A binder for this VOC domain-containing protein had to cover a broad, largely hydrophobic surface of strands and helices while accommodating the charged side chains around it. The starting point was a 63-residue minibinder with two helices.

Target sequence: MSRVQLALNVADLEGSVAFYAKLFGTEPAKRRPGYANFAITEPPLKLVLIEGEPGQDTRLDHLGVEVTTTDQVTAATERLREAGLATFEENDTSCCYALQDKVWVHGPGREPWEVYVVKAEADALGKGPAPAEGCCAEDQPTRKW

Starting binder: VDFEAFFERNMRQIRRLLRQLERALRRLRQQGGSGRRQVQQEIIQLLRRIVRRLRAIFQFIAQ

In silico complex, binder last:
């Protein structure tokens, strides 16, 4: 089933994991160096935590929806383009310790928004041809060209 | 045509909620006792509202 995603960039990953585990009464569904996520049932949410810089405030990393098939990613891409939004596609990309197909758009405040499918688990944080903004990249977004 | 306006409207609300979430998370570091529990409940409600908006956007995309 599809689920909405909120990804936060946090200064203290371990402390944040402990806090959200206590707040929602559940352990992380995935925990890797620099990354964790929760499958929260109430509200229904994939909560992603990405380690950022020490001392920073918590901030938005990205938003999105996880879908179950590549066809859903393709359909979303077409719908977003028909609506006039600029899209950026990444297929067979490793992101957040997973092989994914995805499309990115940006909200009016430059909020990165993705529709993606997880195709397999991966052993690395991320190695796509270019770091996706708001994906598990360790540092600032680079230009995508 | 209407999707772009719908998307922008919902994303503006999500941004407002995210700012409130960021402030609540900052306050949580400073609170103890019953004040901490109140802030935790506030965080849960903000997340519910954000989820509601994200779902509305996705339902529009999926149509």
């Amino acid at each position: 089933m599809s689920r909405v995603q909120l990804a936060l960039n946090v200064a203290d990953l371990e402390g944040s994991v402990a806090f959200y585990a206590k707040l929602f009464g559940t352990e992380p569904a995935k925990r890797r160096p620099g990354y964790a996520n929760f499958a929260i049932t109430e509200p229904p949410l994939k909560l992603v935590l990405i380690e950022g810089e020490p001392g920073q405030d918590t901030r938005l990393d990205h938003l999105g929806v996880e879908v179950t098939t590549t066809d859903q990613v393709t359909a979303a891409t077409e719908r977003l383009r028909e609506a006039g939004l600029a899209t950026f596609e990444e297929n067979d990309t490793s992101c957040c310790y997973a092989l994914q197909d995805k499309v990115w758009v940006h909200g009016p405040g430059r909020e990165p928004w993705e529709v993606y499918v997880v195709k397999a688990e991966a052993d690395a944080l991320g190695k796509g041809p270019a770091p996706a903004e708001g994906c598990c990249a360790e540092d600032q977004p680079t230009r995508k060209w | 045509v209407d999707f772009e306006a719908f998307f922008e409207r919902n994303m503006r609300q999500i941004r407002r909620l995210l700012r409130q979430l960021e402030r609540a998370l900052r306050r949580l570091r400073q609170q103890g006792g019953s004040g901490r529990r109140q802030v935790q409940q506030e965080i849960i409600q903000l997340l519910r509202r954000i989820v509601r908006r994200l779902r509305a956007i996705f339902q529009f995309i999926a149509q």

Every structure and binding outcome here was computed, and nothing was measured. Each mutant was made from the working design, the best so far, and compared with it. Residues belong to the binder unless marked as the target's.

## Q40L

Gln40, in the second helix, lay against target Leu23. The predicted outcome of Q40L was a large loss of affinity. Leu40 touched target Phe19 instead, and Ile61 gained target Arg79. These contacts did not explain why a more hydrophobic residue fared so poorly.

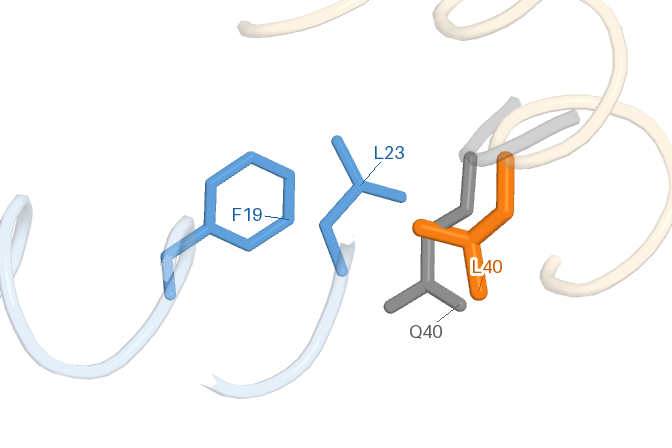
Q40L near target Phe19 and Leu23, with the old side chain gray, the new one orange and target residues blue. The close-ups each come from a single predicted structure, whose polar contacts are dashed; the discussion ignores those that don't recur across predictions.

## M11S

Met11, in the first helix, reached target Leu63, Pro108, Glu111 and Trp113. The M11S mutant was predicted to bind worse. Serine kept only target Pro108, probably being too short and polar to fill the space methionine had occupied.

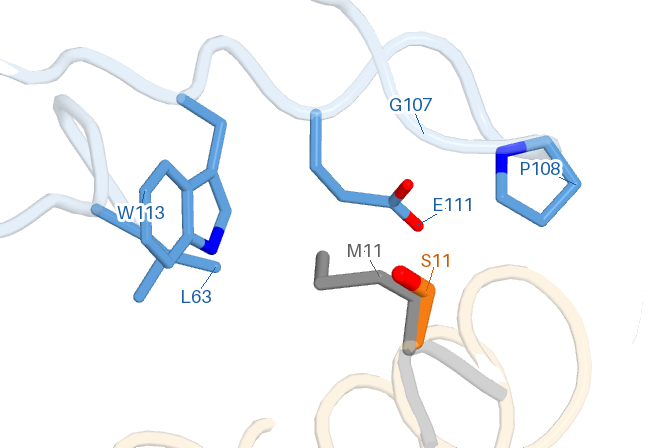
M11S near target Leu63, Pro108, Glu111 and Trp113.

## F3M/L25F/I61M

Phe3 touched target Leu80, Ala83 and Leu85, Leu25 touched target Thr58, and Ile61 met target Ala76, Arg79, Leu80 and Trp113. The binder bearing F3M/L25F/I61M fell far below the working design in predicted affinity. It could not be placed reliably on the target, so no contact or single change could be blamed.

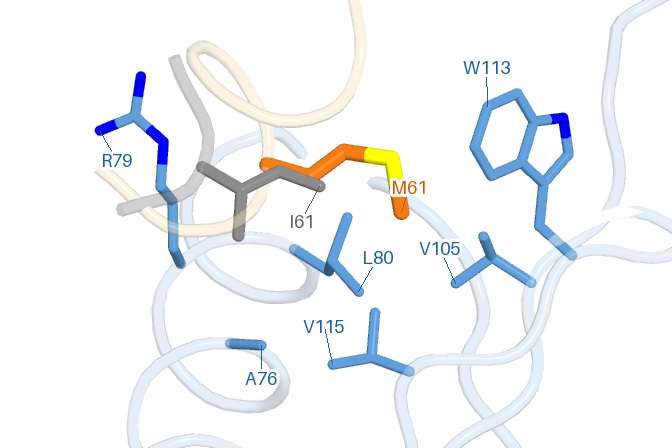
I61M near target Ala76, Arg79, Leu80 and Trp113.

## R36F/I44M/I57Y

In the second helix, Arg36 grazed target Phe19, Ile44 met target Leu23, and Ile57 met target Trp113. R36F/I44M/I57Y left the modelled hold much looser. Phe36 found no stable partner, Met44 added target Phe24, and Tyr57 stayed on target Trp113. Contacts along the first helix shifted, with Phe3 losing target Leu80, so the bulkier pair at 44 and 57 may have reseated the binder.

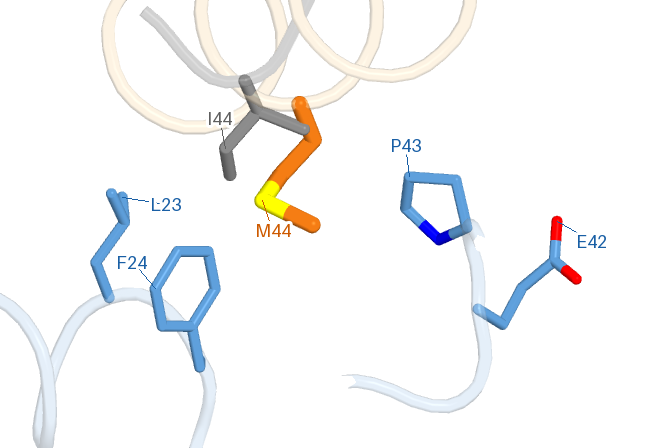
I44M near target Leu23 and Phe24.

## E22R

Glu22, in the first helix, only brushed target Thr58, Arg59 and Leu60. For E22R, the prediction was a gain of affinity. Arg22 lay against target Asp57, while Phe7 added target Val105 and Met11 added target Gly107. A positive charge likely suited the nearby aspartate better than a negative one, although no salt bridge appeared. This mutant became the working design.

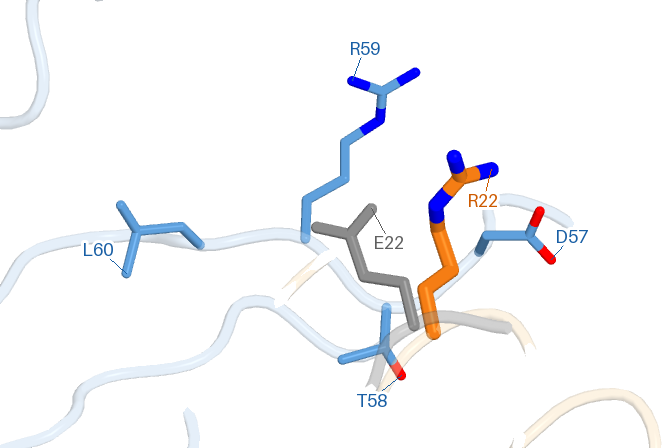
E22R near target Asp57, Thr58, Arg59 and Leu60.

## F7L/E8H/I61A

Phe7 sat among target Leu85, Val105, His106, Gly107 and Trp113, Glu8 touched target Pro108, and Ile61 covered target Ala76, Leu80 and Trp113. F7L/E8H/I61A was predicted to bind far worse. Leu7 and His8 touched only target Pro108, and Ala61 made just a backbone hydrogen bond to target Arg79. Shrinking two hydrophobic side chains together probably left this end underfilled.

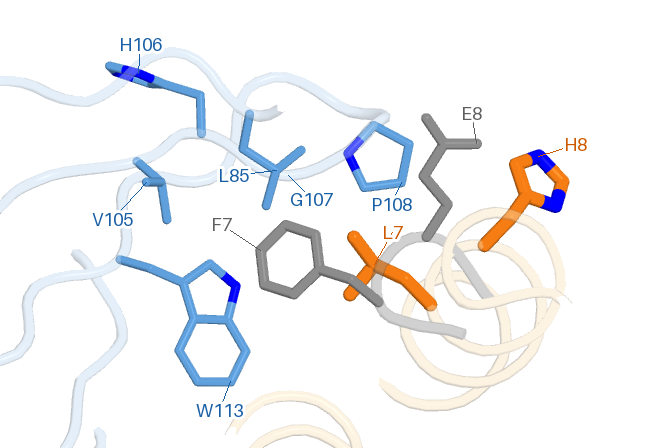
F7L and E8H near target Leu85, Val105, Pro108 and Trp113.

## F7W/I43L/I57L

Phe7 and Ile57 shared target Trp113, while Ile43 skimmed target Phe19 and Leu23. The binder bearing F7W/I43L/I57L underperformed the working design in the prediction. Trp7 kept the phenylalanine's partners except target His106, Leu43 engaged both neighbours more fully, and Leu57 stayed on target Trp113. Arg22 lost target Asp57, which may have contributed, but no change was isolated.

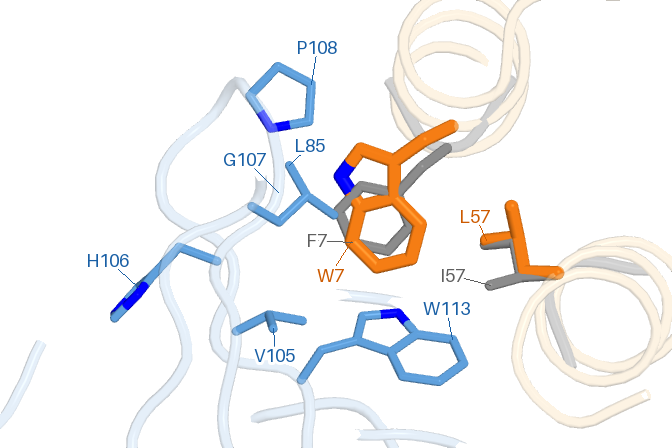
F7W and I57L near target Leu85, Val105 and Trp113.

## F7Y/E8D/R22K

Phe7 occupied the pocket between target Leu85 and Trp113, Glu8 touched target Pro108, and Arg22 touched target Asp57. F7Y/E8D/R22K greatly loosened the predicted hold. Tyr7 hydrogen-bonded to target Glu111 and Trp113 but left target Leu85, Val105 and His106. Asp8 scarcely reached target Pro108, while Lys22 met target Asp57 and Trp145. The hydroxyl may have drawn the ring from its hydrophobic seat.

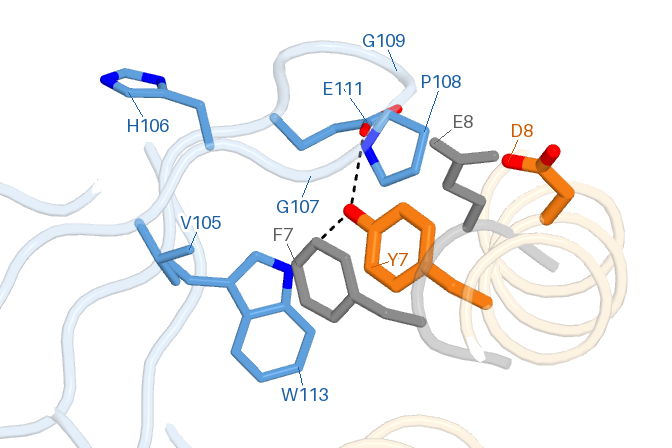
F7Y and E8D near target Val105, Pro108, Glu111 and Trp113.

## F7Y/L25M/R55V

Phe7 lay in that same pocket, Leu25 on target Thr58, and Arg55 on target Val4. The predicted result of F7Y/L25M/R55V was a large drop in affinity. Met25 moved to target Phe19 and Val55 kept target Val4. Tyr7 again traded packing for hydrogen bonds, and Phe3 lost target Leu80 and Ala83. The recurrence cast suspicion on tyrosine, though it was never tried alone.

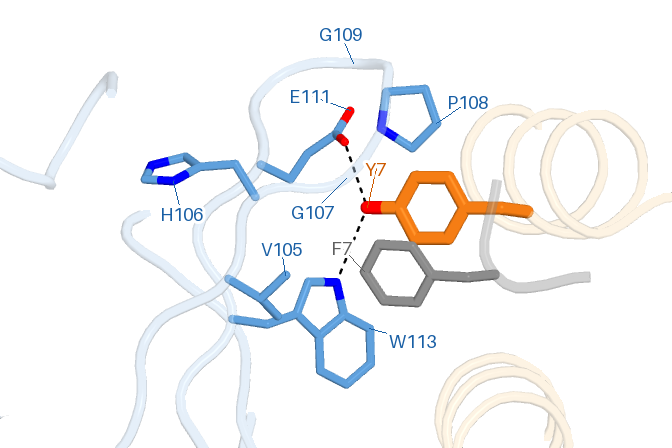
F7Y near target Val105, Pro108, Glu111 and Trp113.

## R55Q

Arg55, in the second helix, rested on target Val4. The R55Q mutant was expected to bind about the same. Glutamine kept that contact and Val51 added target Pro44, suggesting that the positive charge contributed little. Arginine was retained.

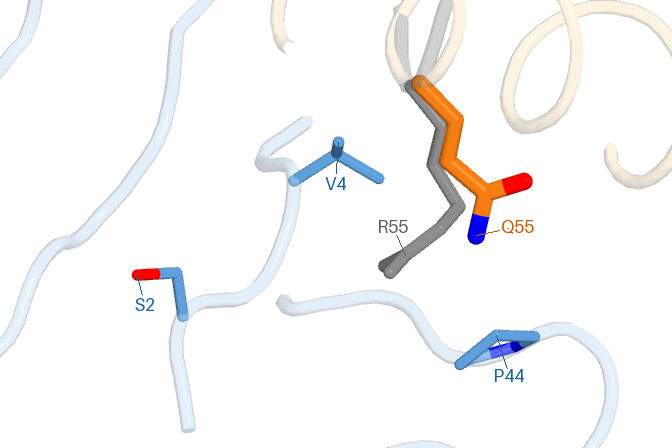
R55Q near target Ser2, Val4 and Pro44.

## F3M/L21K/I43V

Phe3 touched target Leu80, Ala83 and Leu85, Leu21 had no consistent partner, and Ile43 grazed target Phe19 and Leu23. The binder bearing F3M/L21K/I43V trailed the working design badly in predicted affinity. Lys21 hydrogen-bonded to target Tyr20, but Met3 lost target Leu80 and Val43 only brushed target Leu23. The new polar contact apparently could not offset thinner packing.

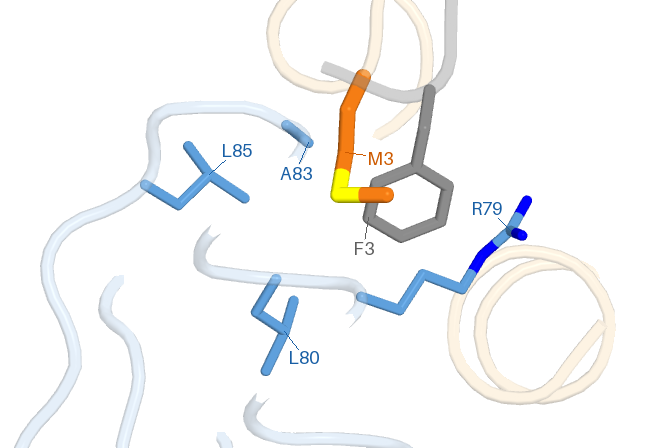
F3M near target Leu80, Ala83 and Leu85.

## L28H/I61L/A62L

Leu28 touched target Phe19, Ile61 touched target Ala76, Leu80 and Trp113, and Ala62 had no lasting contact. L28H/I61L/A62L tightened the modelled hold. His28 stayed on target Phe19, Leu61 exchanged target Trp113 for Arg79, and the backbones of both new leucines hydrogen-bonded to that arginine. The binder's C-terminal end may have seated better, though no single change could be credited. All three entered the working design.

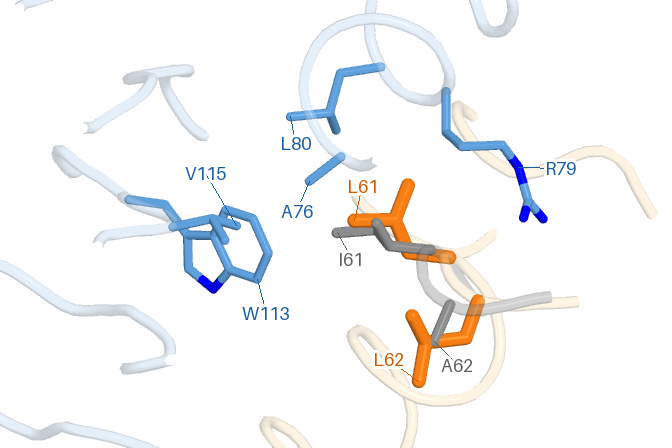
I61L and A62L near target Ala76, Arg79, Leu80 and Trp113.

## E4R

Glu4, near the N-terminus, touched target Leu85. E4R brought no predicted change in affinity. Arg4 kept that contact and hydrogen-bonded to the backbone of target Gly84, a bond perhaps too exposed to water to help. The change was not kept.

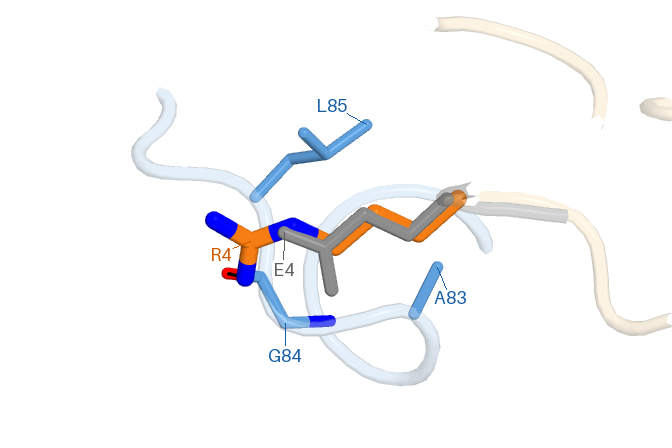
E4R near target Ala83, Gly84 and Leu85.

## L61M

Leu61 lay against target Ala76, Arg79 and Leu80. The L61M mutant was predicted to bind about equally well. Methionine gave up packing against target Arg79, kept the backbone bond to it, and reached target Trp113 and Val115. Either sizeable hydrophobic side chain seemed to suit this background, and leucine stayed.

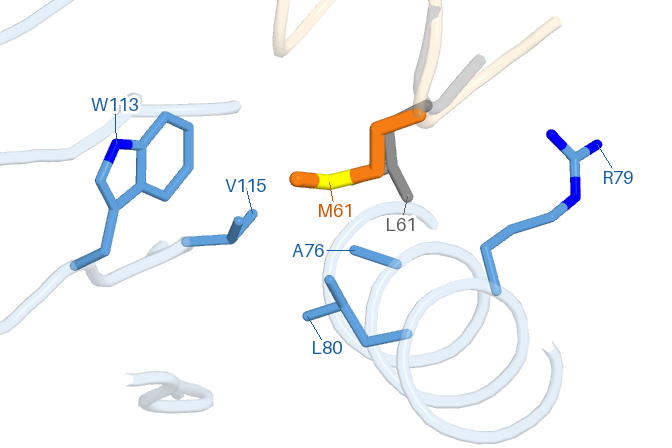
L61M near target Ala76, Leu80, Trp113 and Val115.

## R55Q in the updated background

Arg55 still rested on target Val4. The binder bearing R55Q performed like the working design in the prediction. Gln55 preserved the contact, while Gln63 lost its backbone bond to target Arg79. The charge again seemed dispensable, and the working design stood.

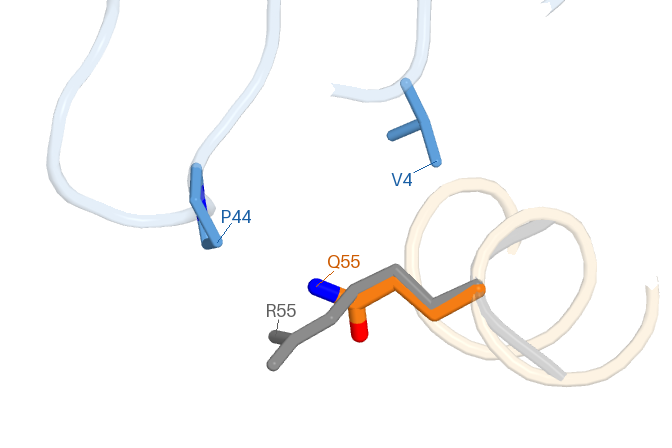
R55Q near target Val4 and Pro44.

## F58A

Phe58, in the second helix, covered target Val65 and Val67. F58A left the predicted hold essentially as it was. Alanine kept only target Val65, but Leu62 also reached that valine and Leu54 regained target Trp113. Neighbours may have compensated for the missing ring. Phenylalanine was retained.

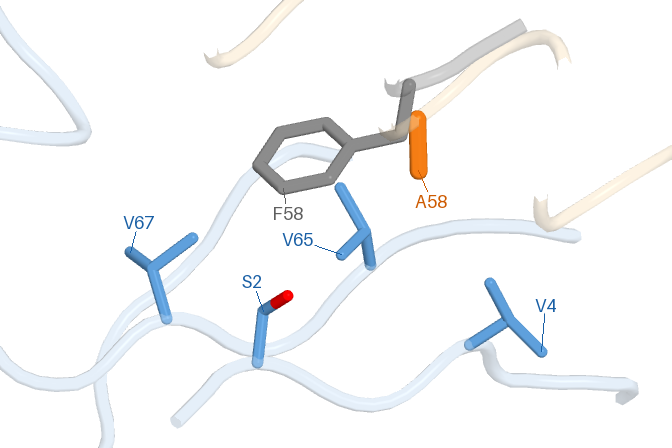
F58A near target Val65 and Val67.

## L18M

Leu18, midway along the first helix, touched target Leu60 and Trp145. For L18M, computed affinity was about unchanged. Methionine kept target Leu60 and swapped target Trp145 for Leu8, apparently an even hydrophobic trade. It was not carried forward.

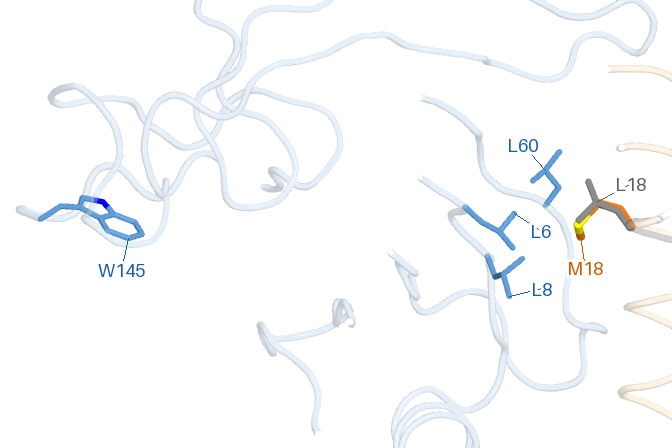
L18M near target Leu8, Leu60 and Trp145.

## F7L

Phe7 still contacted target Leu85, Val105, His106, Gly107 and Trp113. With F7L alone, the mutant was predicted to bind worse. Leucine reached only target Pro108, and Leu61 and Gln63 lost their backbone bonds to target Arg79. Hydrophobicity alone seemed insufficient, and with the tryptophan and tyrosine mutants this pointed to a pocket best matched by phenylalanine.

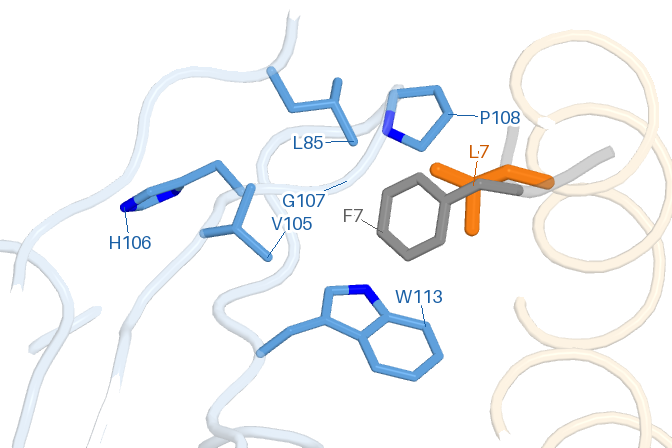
F7L near target Leu85, Val105, Pro108 and Trp113.

## E4F

Glu4 again lay beside target Leu85. The binder bearing E4F matched the working design in predicted affinity. Phe4 touched only the same leucine, suggesting a peripheral position with little more surface to bury. Glutamate stayed.

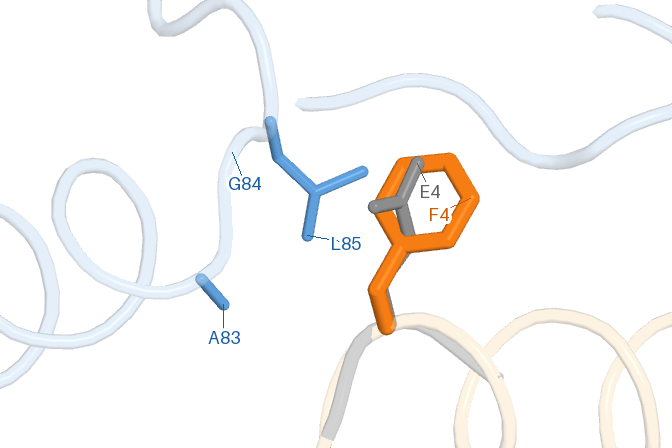
E4F near target Ala83, Gly84 and Leu85.

## The final design

The best design carried E22R/L28H/I61L/A62L. It had a confidently modelled interface and was predicted to bind far better than the start.

Final sequence: VDFEAFFERNMRQIRRLLRQLRRALRRHRQQGGSGRRQVQQEIIQLLRRIVRRLRAIFQFLLQ

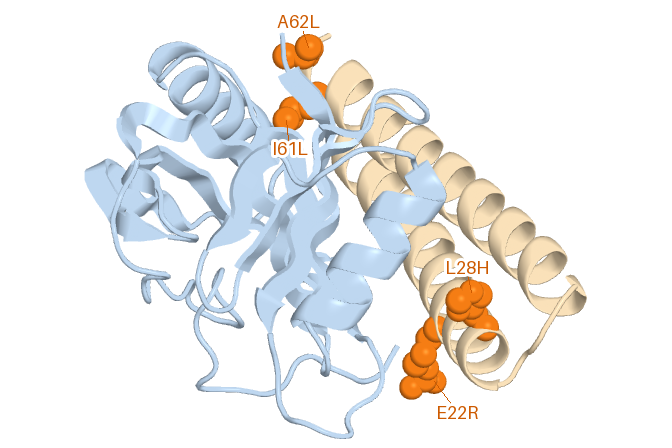
The final complex, with the target pale blue, the binder pale orange and side chains that differ from the start as orange spheres.

## What this target wants

The predictions favored close hydrophobic filling around target Trp113, with phenylalanine at binder position 7 and a long nonpolar side chain such as methionine at 11. Leucine or methionine suited 61, beside target Ala76 and Leu80, with the C-terminal backbone hydrogen-bonding to target Arg79. Phe3 looked worth keeping, though it was only replaced alongside other changes. Ile44, Leu47, Val51 and Leu54 continued the hydrophobic face, without individual tests.

Positive charge was favored near target Asp57, where Arg22 joined the salt-bridging Arg26 and Arg29. Arg48 paired with target Glu42. Positions 4, 18, 55 and 58 tolerated the single changes tried.

The predictions argued against serine at 11, leucine at 7 or 40 and, less directly, tyrosine or tryptophan at 7. They also discouraged giving up buried packing for a new hydrogen bond.